# Minibinder mutations against a bacterial DUF3806 domain-containing protein

The target, a bacterial DUF3806 domain-containing protein: MGLFDFLKKPKMPESMEAAMASQAQDFIDAFSGRGAPIDASQLDYSRDSIALVDKVLQDFYVQQAPLPEDLHFLASAYVFECARRQYGGRYLRSEAPNSFVLVLGEPACRIGFCAMGKVASRAANGPDDNLLFFYDGIAQALERKVDVALT

The starting minibinder: MRRKIEAIFLPFDTLEELIEYARRFFYGPNYKEELKKLGISEEAYERAKKIYEKGRNILPFPGKYYLYLIL

Predicted complex (target, then binder):
């Protein structure tokens, strides 16, 4: 931290992309904390790193425990940014429960990637809503050049 | 608009042990020594207590339960 950092006003995100990237970094920072149950150094925005998010959500399903709102949003932001960093796209606001959608594949097609709802359903409904299977739907939709909402 | 998030994860073998720790830490009189052990501020403690009261900061994981404290 520089000598004058404490005098700076908090920087407001200039876009939904900047805000989502900041939230995804917050997910990584939180799980980099002391005693964390996953290795946050592996949270490198790769497809394979989504397995760590899936693992965190599995035990909410097993325990039938409510997913805290803050963790829901942070985990979703991380999954969103994995997709955006790999495939590009732009965010749109949507109504709850999805709240945000990543739109990708333009101009050839429009694929809506709805991570908020899928993260919630993974925690509530278990492995049938596996996040890696959900993520892999992007490549399938892009190959077929179809307009689709991946939910 | 956002500051960097920091967290500590406290492991327990059972949910009962976690809840008993949280009862002593958040509602007992002798929390200040635990603050020193954890290296957290009174401000962070008060935030963690409010989060626990609203929604419980519990992460279930295979073989363990974690009380997580967002600083």

Every structure and binding outcome described here is a computed prediction, not a measurement.

## F9S

Q: Could F9S cost the binder some of its grip on the target?

A: Yes, the predicted grip loosens. Binder position 9, in the first strand, trades an aromatic ring for a small polar group. Neither version docks convincingly, so contacts cannot explain the drop. The starting sequence remains the working design.

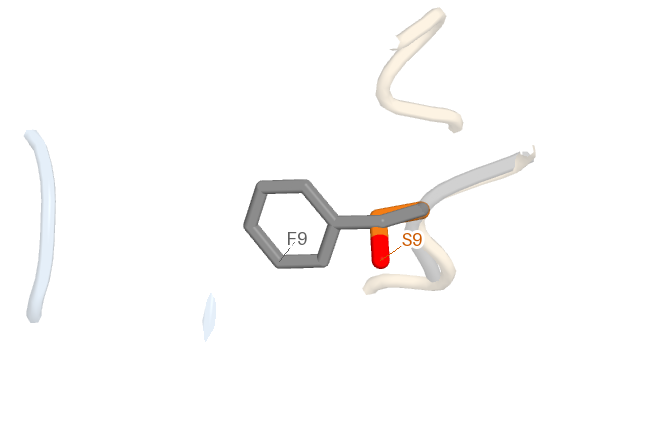
F9S with the old binder laid onto the new pose, old side chain gray and new orange; target residues, otherwise blue, are too distant to appear. Dashes in these pictures mark polar contacts in a single prediction; the discussion ignores those that don't recur across predictions.

## L59F

Q: Does L59F improve binding, or is it a liability?

A: It's a predicted liability. Phenylalanine adds bulk to the binder's second strand, but with no reliable placement for either version, the cause is unclear. The binder keeps Leu59.

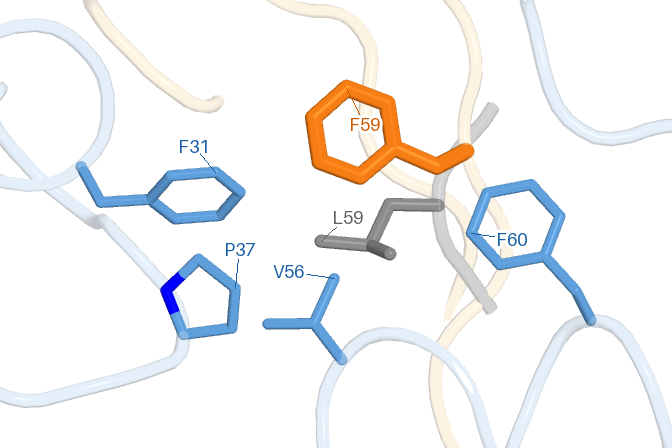
L59F beside target Phe31, Pro37, Val56 and Phe60.

## I5R/A48N

Q: Is I5R/A48N likely to harm binding?

A: No, it is predicted to help greatly. The binder now settles into a defined pose, with its loop residue Arg5 making a backbone-to-backbone hydrogen bond to target Ala30. Asn48, in the binder's third helix, has no lasting target contact. A backbone bond does not require arginine, and neither mutation can be credited alone. Both enter the working design.

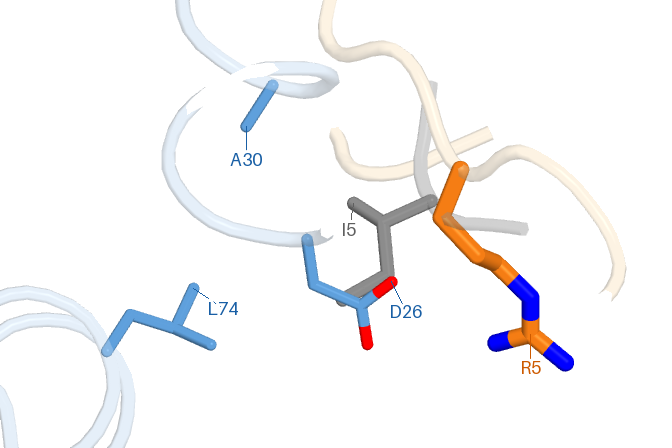
I5R beside target Asp26, Ala30 and Leu74.

## R5I/A7D

Q: What is the verdict on R5I/A7D: a help, a hindrance or neither?

A: A major hindrance to predicted binding. The binder no longer docks reliably. Its first-strand Ala7 normally rests against target Ala30 and forms backbone hydrogen bonds with target Ala30 and Arg34. A charged aspartate may fit that snug spot poorly, though losing binder Arg5 could also matter. Neither mutation is kept.

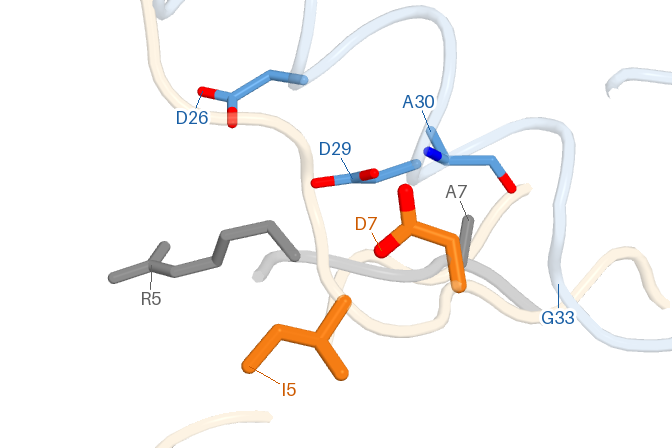
R5I/A7D laid onto the earlier pose, near target Asp26, Asp29, Ala30 and Gly33.

## P60V

Q: Imagine the working design with only P60V changed. How would its affinity compare?

A: Predicted affinity is much lower. Pro60, in the binder's second strand, nestles against target Asp59 and Phe60, while the valine version finds no convincing pose. Valine is also nonpolar, which suggests that proline's ring shape or backbone restraint matters. The proline stays.

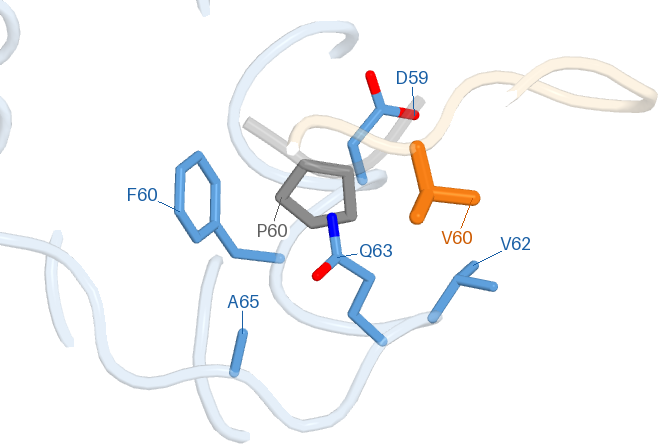
P60V beside target Asp59, Phe60, Val62, Gln63 and Ala65.

## F61E/Y68I

Q: Could F61E/Y68I weaken the binder's hold?

A: Yes, the modelled hold weakens sharply, and the pair is dropped. In the working design, second-strand Phe61 lies against target Pro37, Ile38 and Lys55, and the binder's third-strand Tyr68 hydrogen-bonds to target Asp70. The mutant has no dependable pose. Putting a charge on a partly greasy patch and removing a hydrogen-bonding group could each contribute.

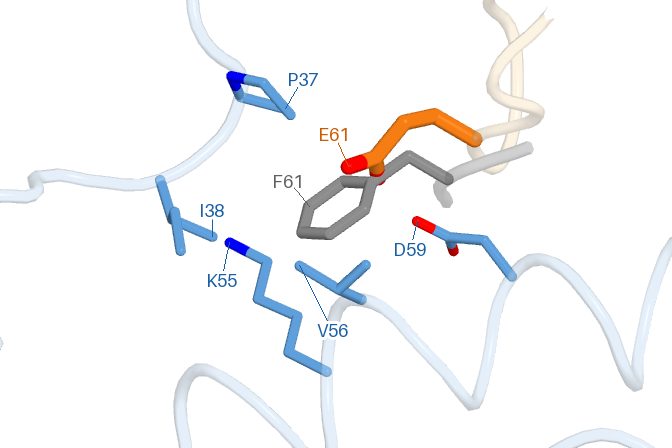
F61E beside target Pro37, Ile38, Lys55, Val56 and Asp59.

## I51Q

Q: Is I51Q an improvement or a liability?

A: A serious liability, by prediction. Ile51, in the binder's third helix, only grazes target Asp70. Glutamine makes no persistent target contact, and the pose shifts. So small a contact hardly explains the loss; the isoleucine may instead support the binder's own fold. It stays in place.

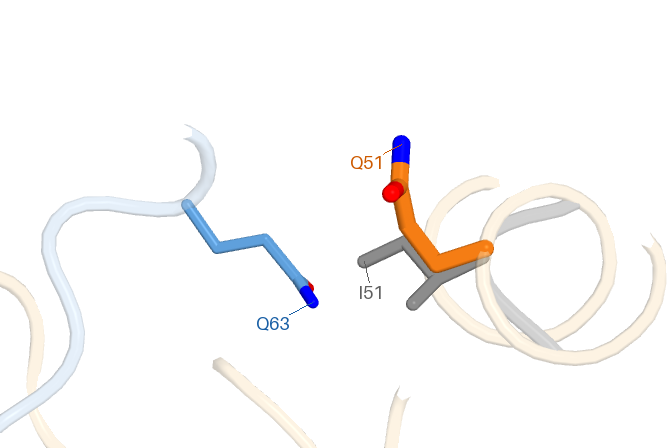
I51Q near target Gln63, with the old binder laid onto the new pose.

## K4H/F9L

Q: Is K4H/F9L likely to be harmful?

A: Yes, it is expected to harm binding badly. The binder's loop residue Lys4 leans on target Asp29, while its Phe9 spreads across target Ala30, Phe31, Gly35, Ala36 and Pro37. After mutation, the docking becomes uncertain. Leucine may cover less of that surface, and mostly neutral histidine may suit the aspartate less well. Both are discarded.

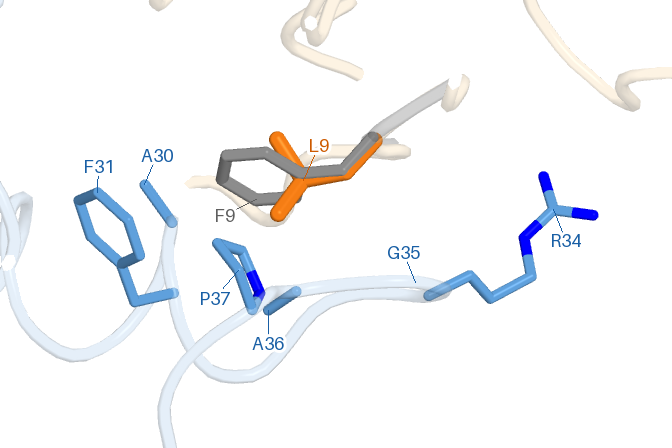
F9L laid onto the earlier pose, near target Ala30, Phe31 and Arg34 through Pro37.

## P62E

Q: Would you call P62E a help, a hindrance or neither?

A: A help to predicted binding. The binder's loop residue Pro62 simply rests against target Asp59. Glutamate forms a salt bridge with target Lys55 and a backbone hydrogen bond to target Asp59, plausibly because it brings both a negative charge and the backbone NH that proline lacks.

Elsewhere, binder Glu6 now meets target Gly33 and binder Phe61 reaches target Val56, although binder Arg5 loses its backbone bond to target Ala30. P62E joins the working design.

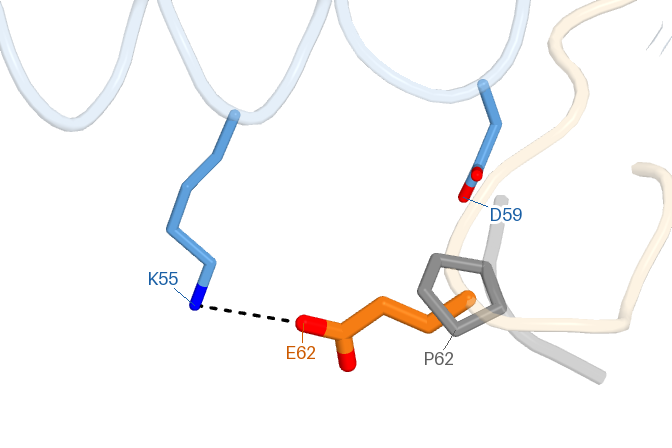
P62E beside target Lys55 and Asp59.

## F9W/L59I

Q: Suppose the working design carries F9W/L59I. What happens to affinity?

A: Computed affinity falls. Binder Trp9 covers much the same stretch as phenylalanine and hydrogen-bonds to the backbone of target Ala30, but binder Ala7 loses its own bond there. Binder Leu59 touches target Phe31, Pro37 and Phe60, whereas isoleucine reaches only the last. These losses may outweigh gains that include a salt bridge from binder Arg56 to target Glu69. The working design stands.

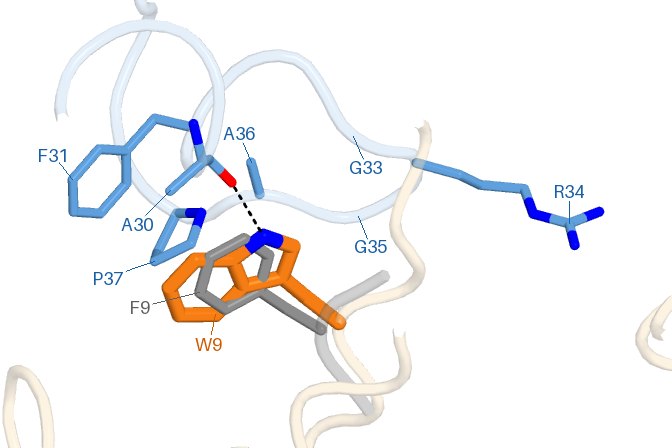
F9W beside target Ala30, Phe31 and Gly33 through Pro37.

## E6S/F61S

Q: Could E6S/F61S cost the binder some grip?

A: Yes, the predicted grip slackens, so neither is adopted. Binder Phe61 spans target Pro37, Ile38, Lys55 and Val56, but serine retains only the proline contact. At binder loop position 6, packing against target Gly33 gives way to glancing touches. Lost nonpolar coverage is a plausible cause, which a new salt bridge from binder Lys54 to target Glu69 apparently cannot offset.

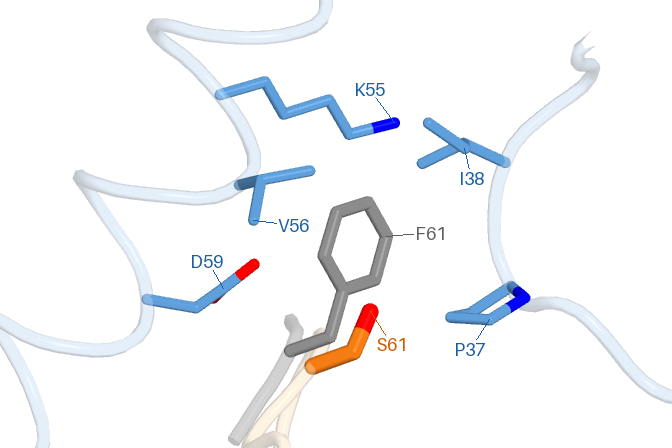
F61S beside target Pro37, Ile38, Lys55, Val56 and Asp59.

## F9W/Y65F

Q: Does F9W/Y65F improve binding or detract from it?

A: It detracts from predicted binding. Tyr65, in the binder's third strand, both touches and hydrogen-bonds to target Gln63; phenylalanine, lacking the hydroxyl, only touches. Binder Trp9 again bonds to target Ala30 while binder Ala7 loses its hold there, hinting that the larger ring displaces its neighbor. Either mutation could be responsible, and neither carries forward.

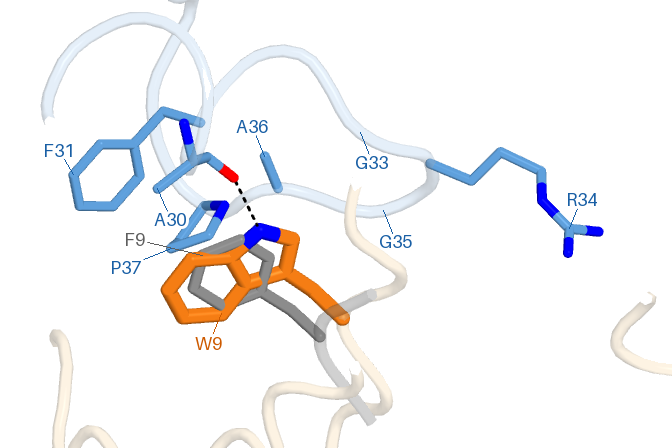
F9W among target Ala30, Phe31 and Gly33 through Pro37.

## I8V/R56Q

Q: Is I8V/R56Q likely to hurt binding?

A: No, the prediction is a benefit. The binder's loop residue Arg56 only brushes target Pro68 and Glu69, while glutamine sits against that proline and hydrogen-bonds to the glutamate's backbone. In the binder's first strand, shortening Ile8 to valine lightens its contact with target Arg34. The shorter, neutral glutamine's fit is an appealing explanation, though its effect is not isolated. The working design takes both.

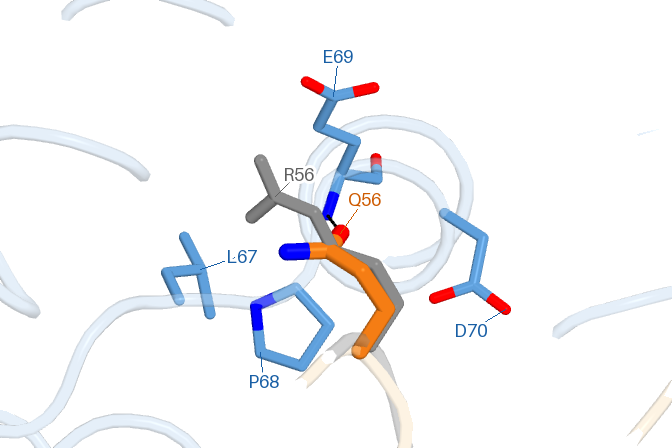
R56Q beside target Leu67, Pro68, Glu69 and Asp70.

## R3E/E6Y

Q: What is the verdict on R3E/E6Y: help, hindrance or neither?

A: Neither, really, as predicted binding is about the same. In the binder's opening loop, Tyr6 keeps the contact with target Gly33 and adds target Asp29 and Ser32. Binder Glu3 skims target Lys8, where arginine has no regular partner. The extra contact brings no clear advantage, so the working design is unchanged.

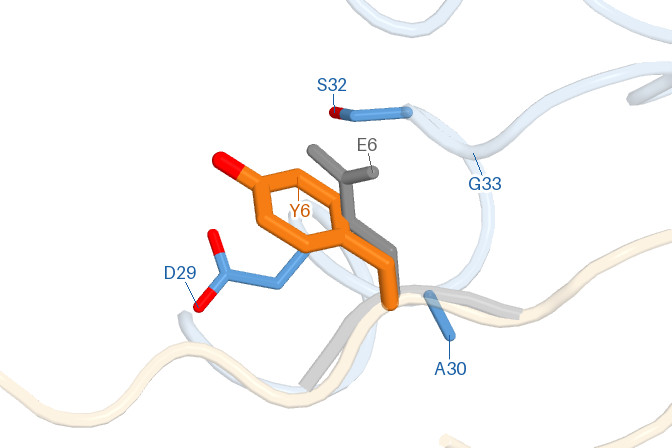
E6Y beside target Asp29, Ala30, Ser32 and Gly33.

## Q56V/Y68H

Q: Picture a binder differing from the working design only by Q56V/Y68H. How does its affinity compare?

A: Expected affinity is far lower. Binder Val56 still meets target Pro68, but its side chain cannot hydrogen-bond to the backbone of target Glu69. Binder position 68 makes only faint contact either way, and binder Ala7 swaps its backbone bond from target Ala30 to Arg34. The missing amide may matter, as may the histidine. Both mutations are set aside.

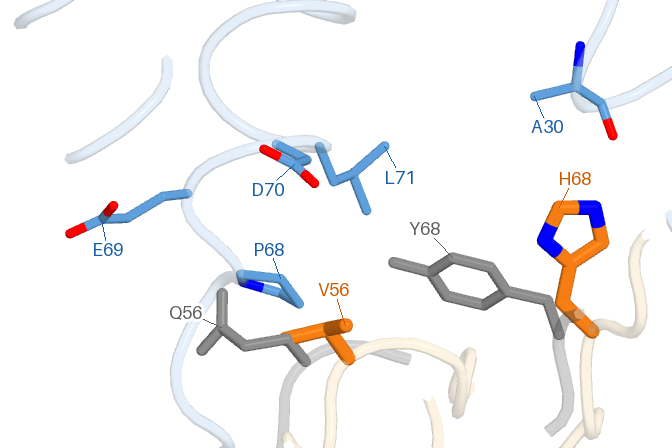
Q56V/Y68H with target Ala30, Pro68, Glu69, Asp70 and Leu71.

## R5I/Q56R

Q: Could R5I/Q56R loosen the binder's grip?

A: Yes, the computed grip loosens, and the pair is not kept. Binder Ile5 sits more firmly against target Asp26 and Ala30 than arginine does. Binder Arg56 gains a salt bridge to target Asp70 but gives up glutamine's contacts with target Pro68 and Glu69, and binder Ala7 again switches backbone partners. Close fit may count for more here than complementary charge.

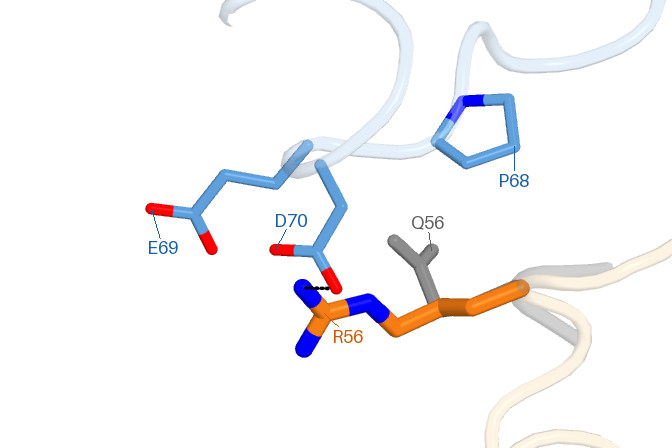
Q56R beside target Pro68, Glu69 and Asp70.

## F9I/E62I

Q: Is F9I/E62I an asset or a liability?

A: A severe predicted liability, leaving no trustworthy pose. The binder loses both the Phe9 ring that covers target Phe31 and the adjoining loop, and the Glu62 charge that pairs with target Lys55. Isoleucine probably replaces neither well, though the two effects cannot be separated. The working design stays.

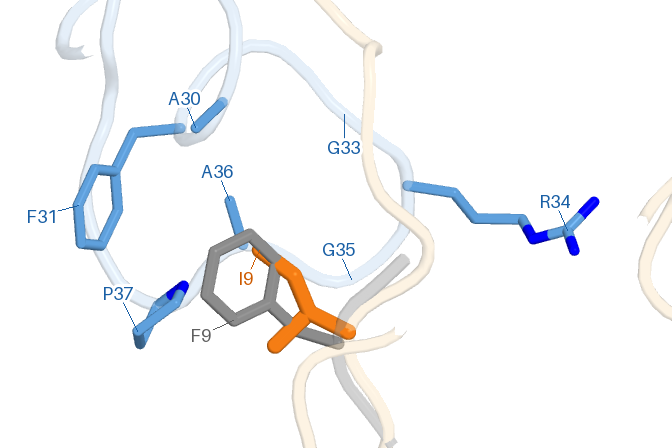
F9I laid onto the earlier pose, near target Ala30, Phe31 and Gly33 through Pro37.

## Q56F/N57Y

Q: Is Q56F/N57Y likely to damage binding?

A: Yes, the predicted damage is large. Binder Phe56 keeps contact with target Pro68 but forfeits the hydrogen bond to target Glu69. Next along the binder loop, Asn57 lightly touches that same proline, while tyrosine finds no stable partner. This again suggests that packing alone cannot replace glutamine, although the tyrosine may share the blame. Neither is retained.

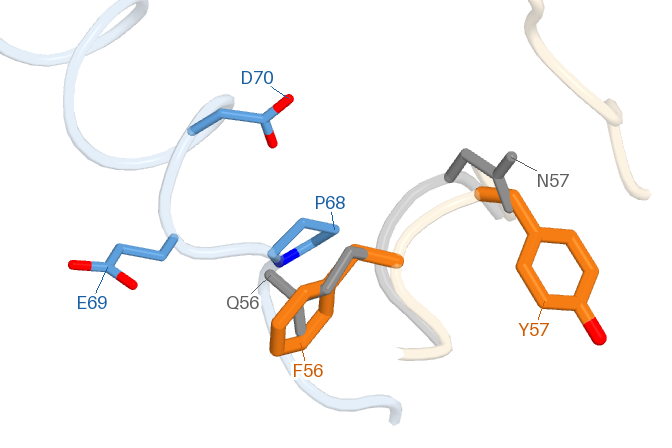
Q56F/N57Y beside target Pro68, Glu69 and Asp70.

## What this target wants from a binder

The best design in the series carries I5R/I8V/A48N/R56Q/P62E. It ranks far above the start and has a confidently predicted interface.

Its sequence: MRRKREAVFLPFDTLEELIEYARRFFYGPNYKEELKKLGISEEAYERNKKIYEKGQNILPFEGKYYLYLIL

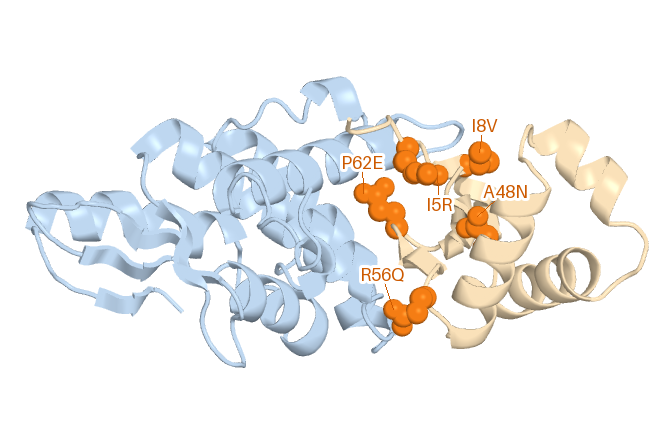
The whole final complex, with the target pale blue, the binder pale orange and side chains that differ from the start as orange spheres.

The predictions favor a closely fitted nonpolar center around target Phe31, Pro37 and Phe60. The binder supplies it with phenylalanines at positions 9 and 61, leucine at 59 and proline at 60, supported by Tyr66. Its small Ala7 and its Phe9 also pair with the target backbone, at Ala30 and Arg34 respectively.

Around that center, they favor well-placed polar groups: binder Glu62 for target Lys55 and Asp59, binder Gln56 for target Pro68 and the Glu69 backbone, and binder Tyr65 for target Gln63. Binder Arg2 forms salt bridges with target Asp26 and Asp29, though no design tests it.

The predictions disfavor valine at binder position 60 and glutamine at 51, even though the latter position hardly meets the target. Designs that replace binder Phe9, Leu59, Phe61 or Gln56 also rank lower, but most carry paired mutations, so individual blame is less certain. Extra bulk or another salt bridge is best avoided when it comes at the expense of existing packing and hydrogen bonds.